# Substitutions in a minibinder against a Streptomyces DUF433 protein

The binder covers a patch of strands, loops and a short helical stretch on a DUF433 domain-containing protein from Streptomyces. Leucine, isoleucine and proline make much of this surface hydrophobic, with polar and acidic groups alongside.

Target sequence: MIEPPIVVHRPLGRGGRHVTALGQDIGVAYSDRDVIEFLRQSGIDESDAEAMVDGDSPEIAWHGAPAHHYGAA

Starting binder, 73 residues in three helices: DPPLTPAGEREQQEILRQAEPLLVRYRALYRAGDGSRAAQAEQRSLFRQLLALLRRAAKRPLFVRAFMRVARQ

In silico complex, binder last:
């Protein structure tokens, strides 16, 4: 079982997705912009973070629902 | 999936050896919840170093899996 350093978890019942960085919960994202900001706050520069999210980097796992979708489960 | 060469195995072991103390420190800082500017700066530095190590390993799924197993500890 392979787990990338960034995991965007299955959407919550009212929407939003928990995001973990190296196993630590760093917040609930409601959009790609939220994920990008979490990555920037974790130490990734903004352009790299944007490329990771928009470019479907293998360093981000999207569990339980497609990438870029944050609607309720 | 390509087989690991002896050089590939040595690099994987080196990456894991370098990553382990950084992951231990990253988790300790996160759990402490210090919030100070120094602690946050160290957390960001550790995350960047760990991501760089993972990027070196990411071309081999076995490397990524082993790296993330250490991160979960």
């Amino acid at each position: 079982m392979i787990e990338p350093p960034i995991v965007v978890h299955r959407p919550l019942g009212r929407g939003g997705r928990h995001v973990t960085a190296l196993g630590q919960d760093i917040g609930v994202a409601y959009s790609d912009r939220d994920v990008i900001e979490f990555l920037r706050q974790s130490g990734i520069d903004e352009s790299d973070a944007e490329a990771m999210v928009d470019g479907d980097s293998p360093e981000i796992a999207w569990h339980g629902a497609p990438a870029h979708h944050y609607g309720a489960a | 999936d390509p087989p690991l060469t002896p050089a590939g195995e040595r690099e994987q072991q080196e990456i894991l050896r370098q990553a382990e103390p950084l992951l231990v420190r990253y988790r300790a800082l996160y759990r402490a919840g210090d919030g100070s500017r120094a602690a946050q700066a160290e957390q960001r530095s550790l995350f960047r170093q760990l991501l760089a190590l993972l990027r070196r390993a990411a071309k081999r799924p076995l490397f990524v899996r082993a790296f993330m197993r250490v991160a979960r500890q």

All structures and effects on binding here are computed, so they are plausible estimates rather than measurements. Each mutant is built on and compared with the working design, the best so far. Substituted positions always belong to the binder.

## 1. Positions 26, 30, 47 and 54

Binder Y26 touches target L22 and Q24; Y30 meets target Q24, D25 and I26; F47 sits among target I6, A21, L22, S42 and I44; and L54 rests on target P5. What follows from Y to L at position 26, Y to F at 30, F to L at 47 and L to H at 54?

Prediction: The modelled interaction gets weaker. No reliable binding arrangement emerges, and this mutant alone cannot show which substitution is responsible.

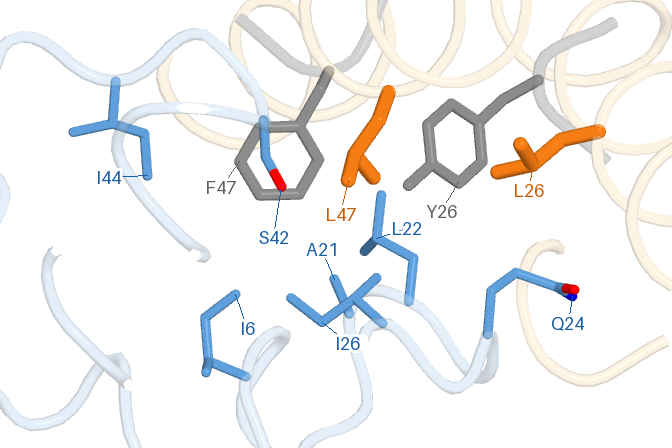
Substitutions at 47 and 26 near target I6, L22, Q24 and I44, with old side chains gray, new ones orange and target residues blue. The close-ups each come from a single predicted structure, whose polar contacts are dashed; some don't hold up in repeat predictions, and the text doesn't count them.

## 2. Position 47

Binder F47 lies against target I6, L22 and I44. What does F to R at position 47 do?

Prediction: The mutant scores below the working design and cannot be placed with confidence. This hydrophobic site probably accommodates a charge poorly.

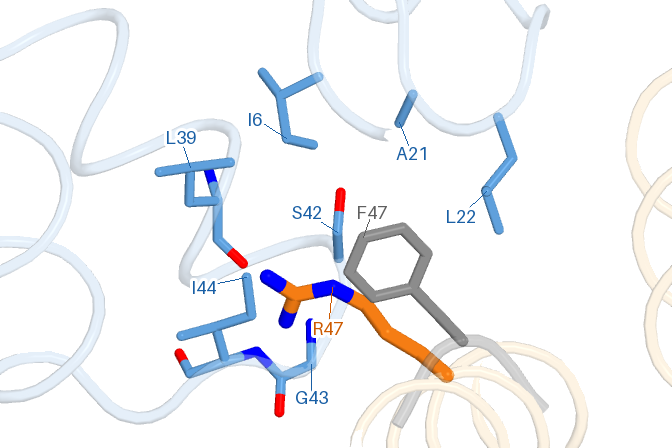
F to R at position 47, overlaid on the earlier pose near target I6, L22 and I44.

## 3. Positions 30, 44, 50 and 55

Binder Y30 hydrogen-bonds to the target's D25 backbone, R44 touches target S42 and G43, L50 meets target L22, and R55 forms salt bridges with target D48 and E59. How do Y to S at position 30, R to Y at 44, L to I at 50 and R to K at 55 fare?

Prediction: The combination is inferior by the score. Its placement is uncertain, so contacts cannot explain the loss.

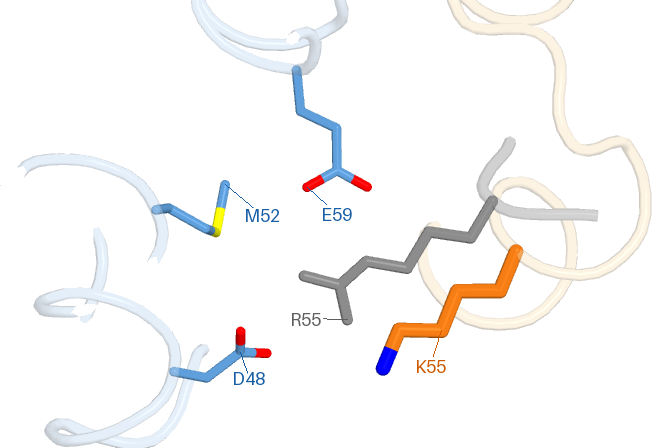
R to K at position 55, overlaid on the earlier pose near target D48, M52 and E59.

## 4. Position 47

The binder's F47 ring reaches target I6, L22 and I44. What about F to L at position 47 alone?

Prediction: The modelled interaction weakens, leaving no dependable pose. Leucine is also hydrophobic, so the ring's size or shape probably matters.

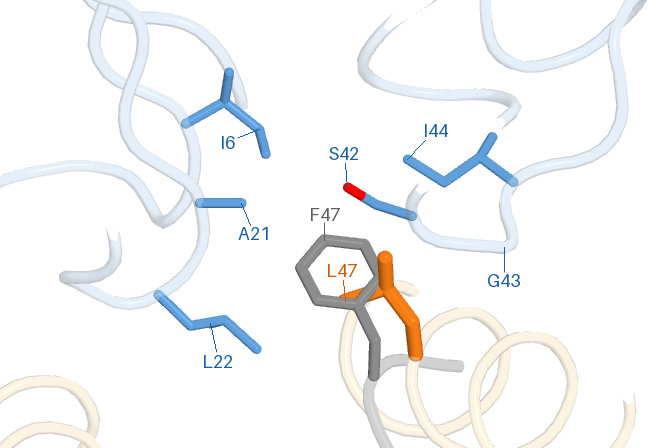
F to L at position 47 among target I6, A21, L22 and I44.

## 5. Position 48

Binder R48 rests against target G43. What comes of R to F at position 48?

Prediction: It scores below the working design, with its geometry unresolved. A flexible, polar side chain may suit this loop better than a ring.

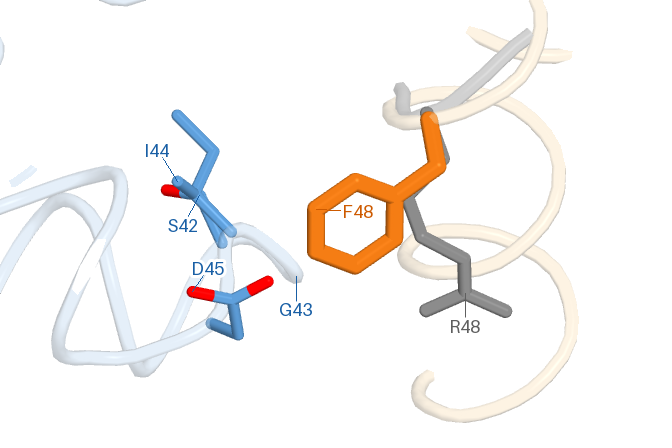
R to F at position 48, overlaid on the earlier pose near target G43, I44 and D45.

## 6. Position 44

Binder R44 lies along target S42 and G43. How does R to M at position 44 compare?

Prediction: The mutant is inferior by the score and has no trustworthy pose. Methionine is long but lacks the charge and hydrogen-bond donors that may suit nearby backbone carbonyls.

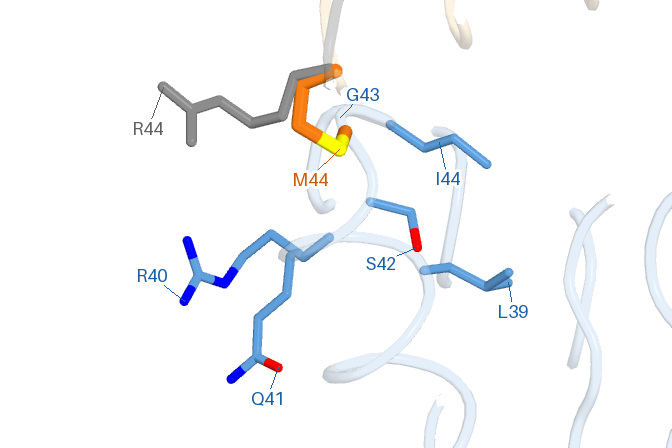
R to M at position 44, overlaid on the earlier pose near target Q41, S42 and G43.

## 7. Position 51

Binder L51 touches target I44. What happens with L to M at position 51?

Prediction: The modelled interaction gets stronger, and M51 joins the working design. It contacts target P5 instead, perhaps because an unbranched chain reaches farther while staying hydrophobic.

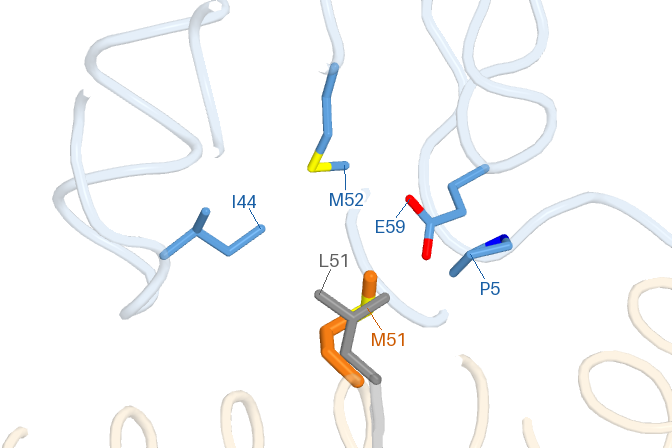
L to M at position 51 near target P5, I44, M52 and E59.

## 8. Position 54

Binder L54 sits on target P5. What does L to H at position 54 do alone?

Prediction: The score is essentially unchanged, and the working design keeps leucine. Histidine touches target P4 and P5 and hydrogen-bonds to the target's E3 backbone, but the cost of burying a polar ring may offset this.

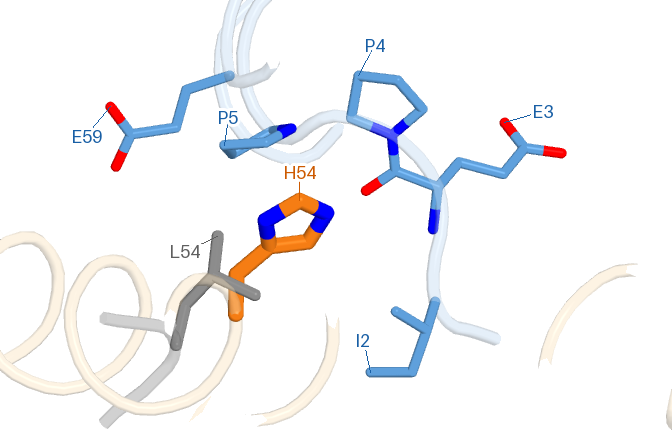
L to H at position 54 beside target E3, P4 and P5.

## 9. Position 26

Binder Y26 leans on target L22 and Q24. What is the effect of Y to T at position 26?

Prediction: The mutant scores far below the working design, without a reliable placement. Threonine is probably too short to replace the ring.

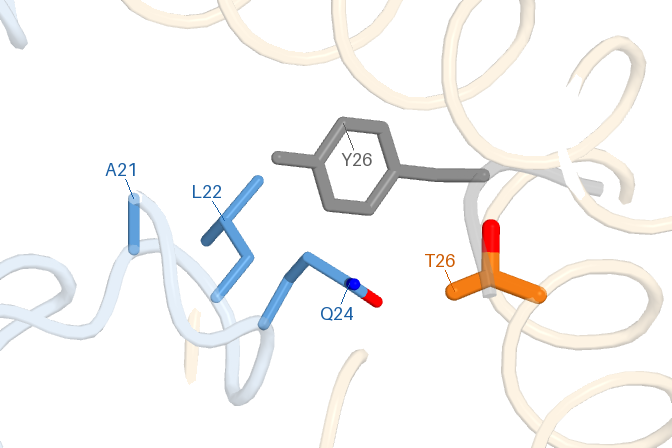
Y to T at position 26 near target A21, L22 and Q24.

## 10. Positions 23, 30, 44 and 54

Binder L23 grazes target L22; Y30 meets target Q24, D25 and I26; R44 now hydrogen-bonds to the target's Q41 backbone; and L54 touches target P5. What follows from L to F at position 23, Y to F at 30, R to K at 44 and L to H at 54?

Prediction: The modelled interaction gets much stronger, and all four substitutions are carried forward. F23 still only grazes target L22. F30 stays on target Q24 and I26 without the D25 hydrogen bond, K44 lies against target Q41 and G43, and H54 repeats its contacts from mutant 8. Elsewhere, target L22 trades binder Y26 for M51, and binder R55 loses its salt bridge to target D48. These contacts do not clearly explain the gain, and no single substitution can be credited.

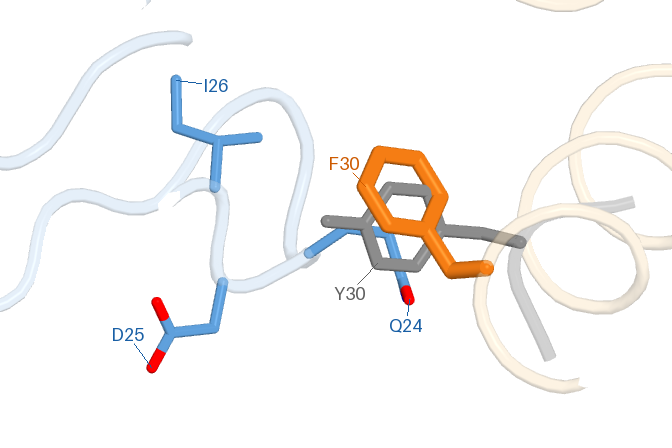
Y to F at position 30 beside target Q24, D25 and I26.

## 11. Position 51

Binder M51 now spans target P5 and L22. How does M to H at position 51 fare?

Prediction: It is far inferior by the score, and no credible pose results. A rigid, polar ring probably fits poorly between these hydrophobic residues.

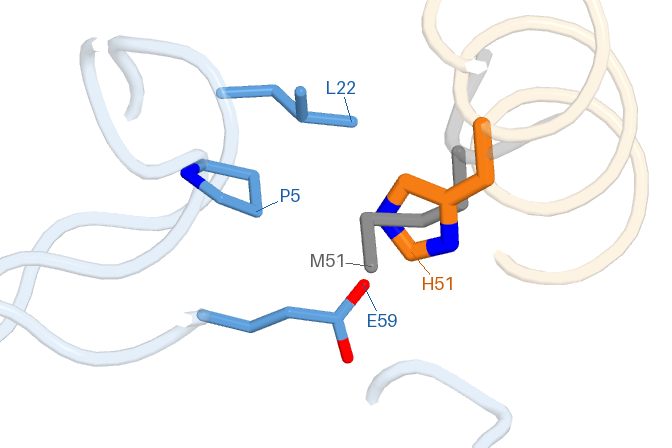
M to H at position 51, overlaid on the earlier pose near target P5, L22 and E59.

## 12. Position 61

Binder P61 initially touches target I2 but has no consistent contact in the working design. What does P to I at position 61 do?

Prediction: The modelled interaction becomes much weaker and the placement uncertain. Contacts do not explain this; proline may help set the start of the third helix.

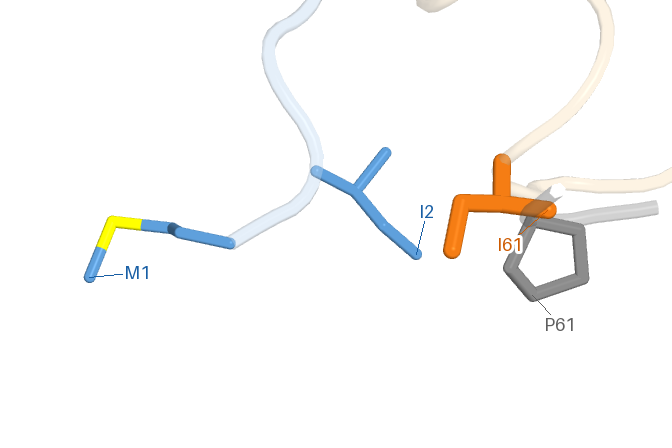
P to I at position 61 near target M1 and I2.

## 13. Positions 30, 50, 68 and 71

Binder F30 touches target Q24 and I26, L50 meets target L22, M68 spans target E3 and L22, and A71 skims target L22 through Q24. What comes of F to H at position 30, L to V at 50, M to E at 68 and A to N at 71?

Prediction: The mutant scores far below the working design. The binder shifts: H30 leaves target I26 and bonds to the D25 backbone, V50 keeps target L22, E68 has no stable partner, and N71 grazes target E3. Binder H54 loses its hydrogen bond. Repulsion between binder E68 and target E3 may contribute, though no substitution is isolated.

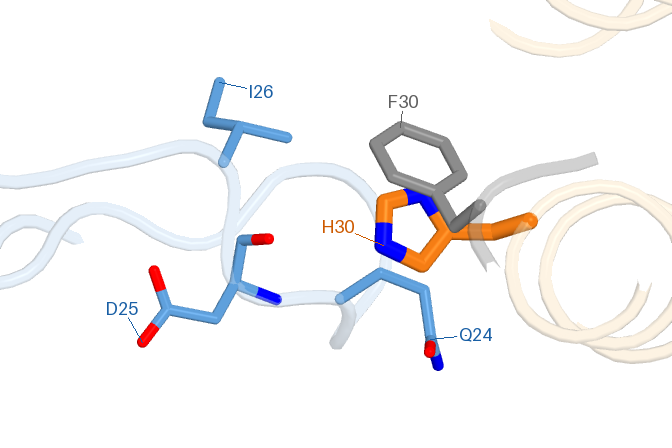
F to H at position 30 beside target Q24, D25 and I26.

## 14. Positions 23, 48, 65 and 71

Binder R48 hydrogen-bonds to the target's G43 backbone, F23 and A71 brush target L22, and R65 brushes target E3. What about F to S at position 23, R to Y at 48, R to E at 65 and A to V at 71?

Prediction: The set is inferior by the score. S23 and E65 make no lasting contact, while Y48 hydrogen-bonds to target D45 and D48, and V71 engages target L22 and Q24. Binder Y26, F47 and M51 lose packing against target Q24, I6 and L22 respectively, which may outweigh the new polar contacts.

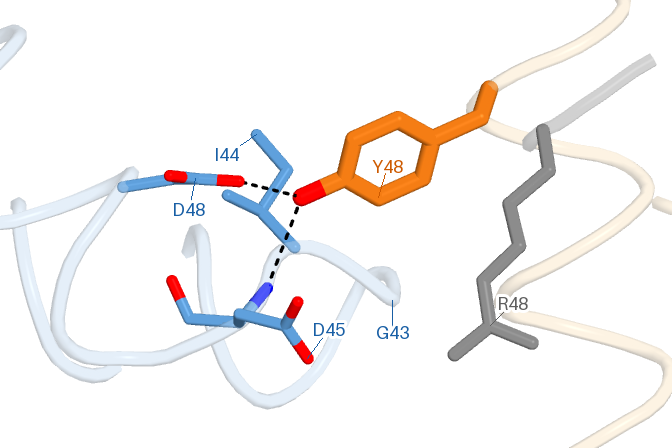
R to Y at position 48 near target G43, I44, D45 and D48.

## 15. Position 68

Binder M68 rests on target E3 and L22. What happens with M to Y at position 68?

Prediction: The modelled interaction weakens sharply. Tyrosine keeps both partners, but binder M51 loses target L22 and binder R72 loses its salt bridge to target E3, suggesting that the bulky ring disturbs its neighbours.

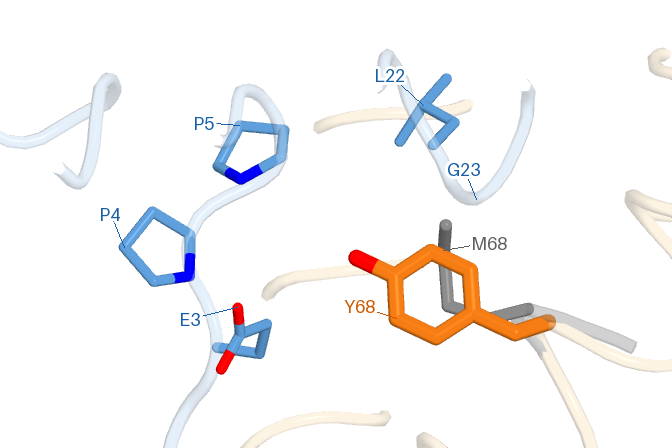
M to Y at position 68 near target E3 and L22, with the old binder overlaid on the new pose.

## 16. Position 26

Binder Y26 now touches target Q24 and hydrogen-bonds to the target's A21 backbone. How does Y to L at position 26 compare?

Prediction: It scores far below the working design and lacks a dependable pose. Like threonine, leucine probably cannot match tyrosine's flat ring and far-reaching hydroxyl.

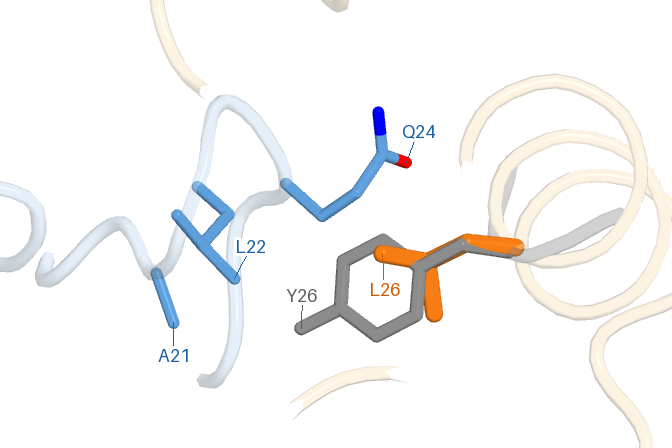
Y to L at position 26, overlaid on the earlier pose near target A21, L22 and Q24.

## 17. Positions 26, 47, 58 and 65

Binder Y26 meets target A21 and Q24, F47 sits among target I6, L22, S42 and I44, A58 has no regular partner, and R65 skims target E3. What follows from Y to E at position 26, F to Y at 47, A to M at 58 and R to E at 65?

Prediction: The mutant is far inferior by the score, with no reliable geometry. Added polarity at 26 or 47 is a plausible but unisolated cause.

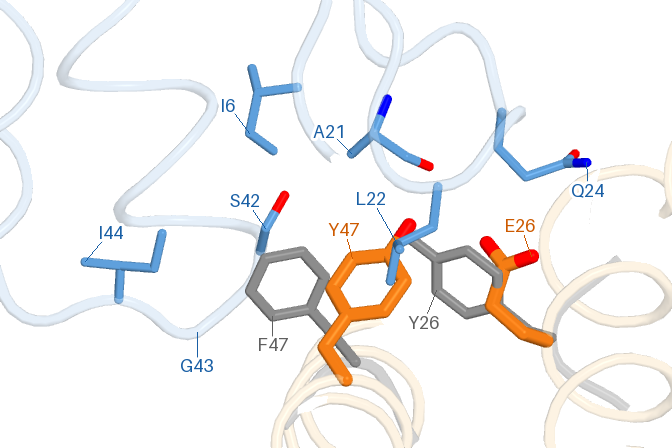
Substitutions at 47 and 26, overlaid on the earlier pose near target I6, L22, Q24 and I44.

## 18. Position 63

Binder F63, in the third helix, makes no consistent target contact. What does F to I at position 63 do?

Prediction: The mutant scores above the working design and replaces it. I63 also lacks a lasting contact, so the effect may be indirect, perhaps through helix packing.

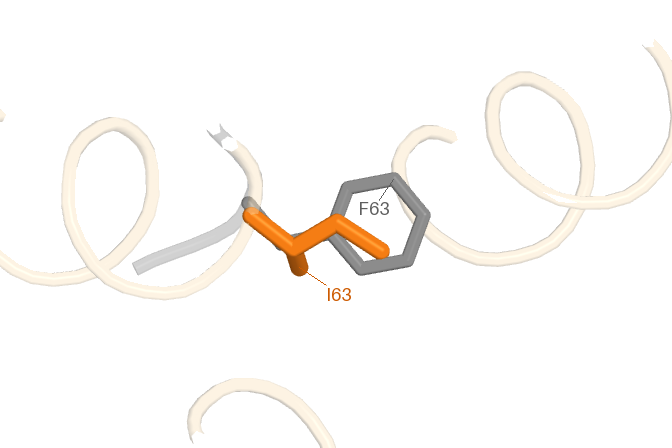
F to I at position 63, with no target residue close enough to draw.

## What the predictions favor

Mutant 18 is the best overall, scoring far above the start with a confidently predicted interface. It carries F23, F30, K44, M51, H54 and I63.

Final sequence: DPPLTPAGEREQQEILRQAEPLFVRYRALFRAGDGSRAAQAEQKSLFRQLMALHRRAAKRPLIVRAFMRVARQ

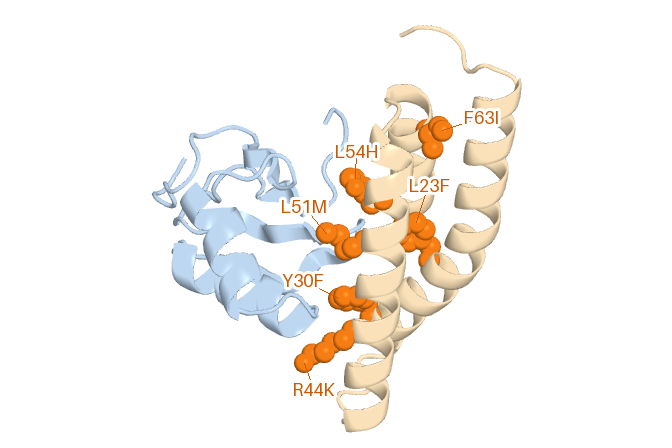
The final complex, with the target pale blue, the binder pale orange and side chains that differ from the start as orange spheres.

The predictions favor a hydrophobic centre, with binder F47, L50, M51 and M68 gathered around target L22. Position 47 does best with phenylalanine, and 51 and 68 with flexible methionine. Beside them, the binder's Y26 and F30 rings cover target Q24. At the edges, binder K44 and R48 offer long, positive side chains near target G43, while H54 and R72 engage target E3, although H54 alone brings no gain.

The predictions argue against smaller side chains at 26 or 47, charge at 47, a polar ring at 51, a bulky ring at 68, hydrophobic replacements at 44 or 48, and replacing P61.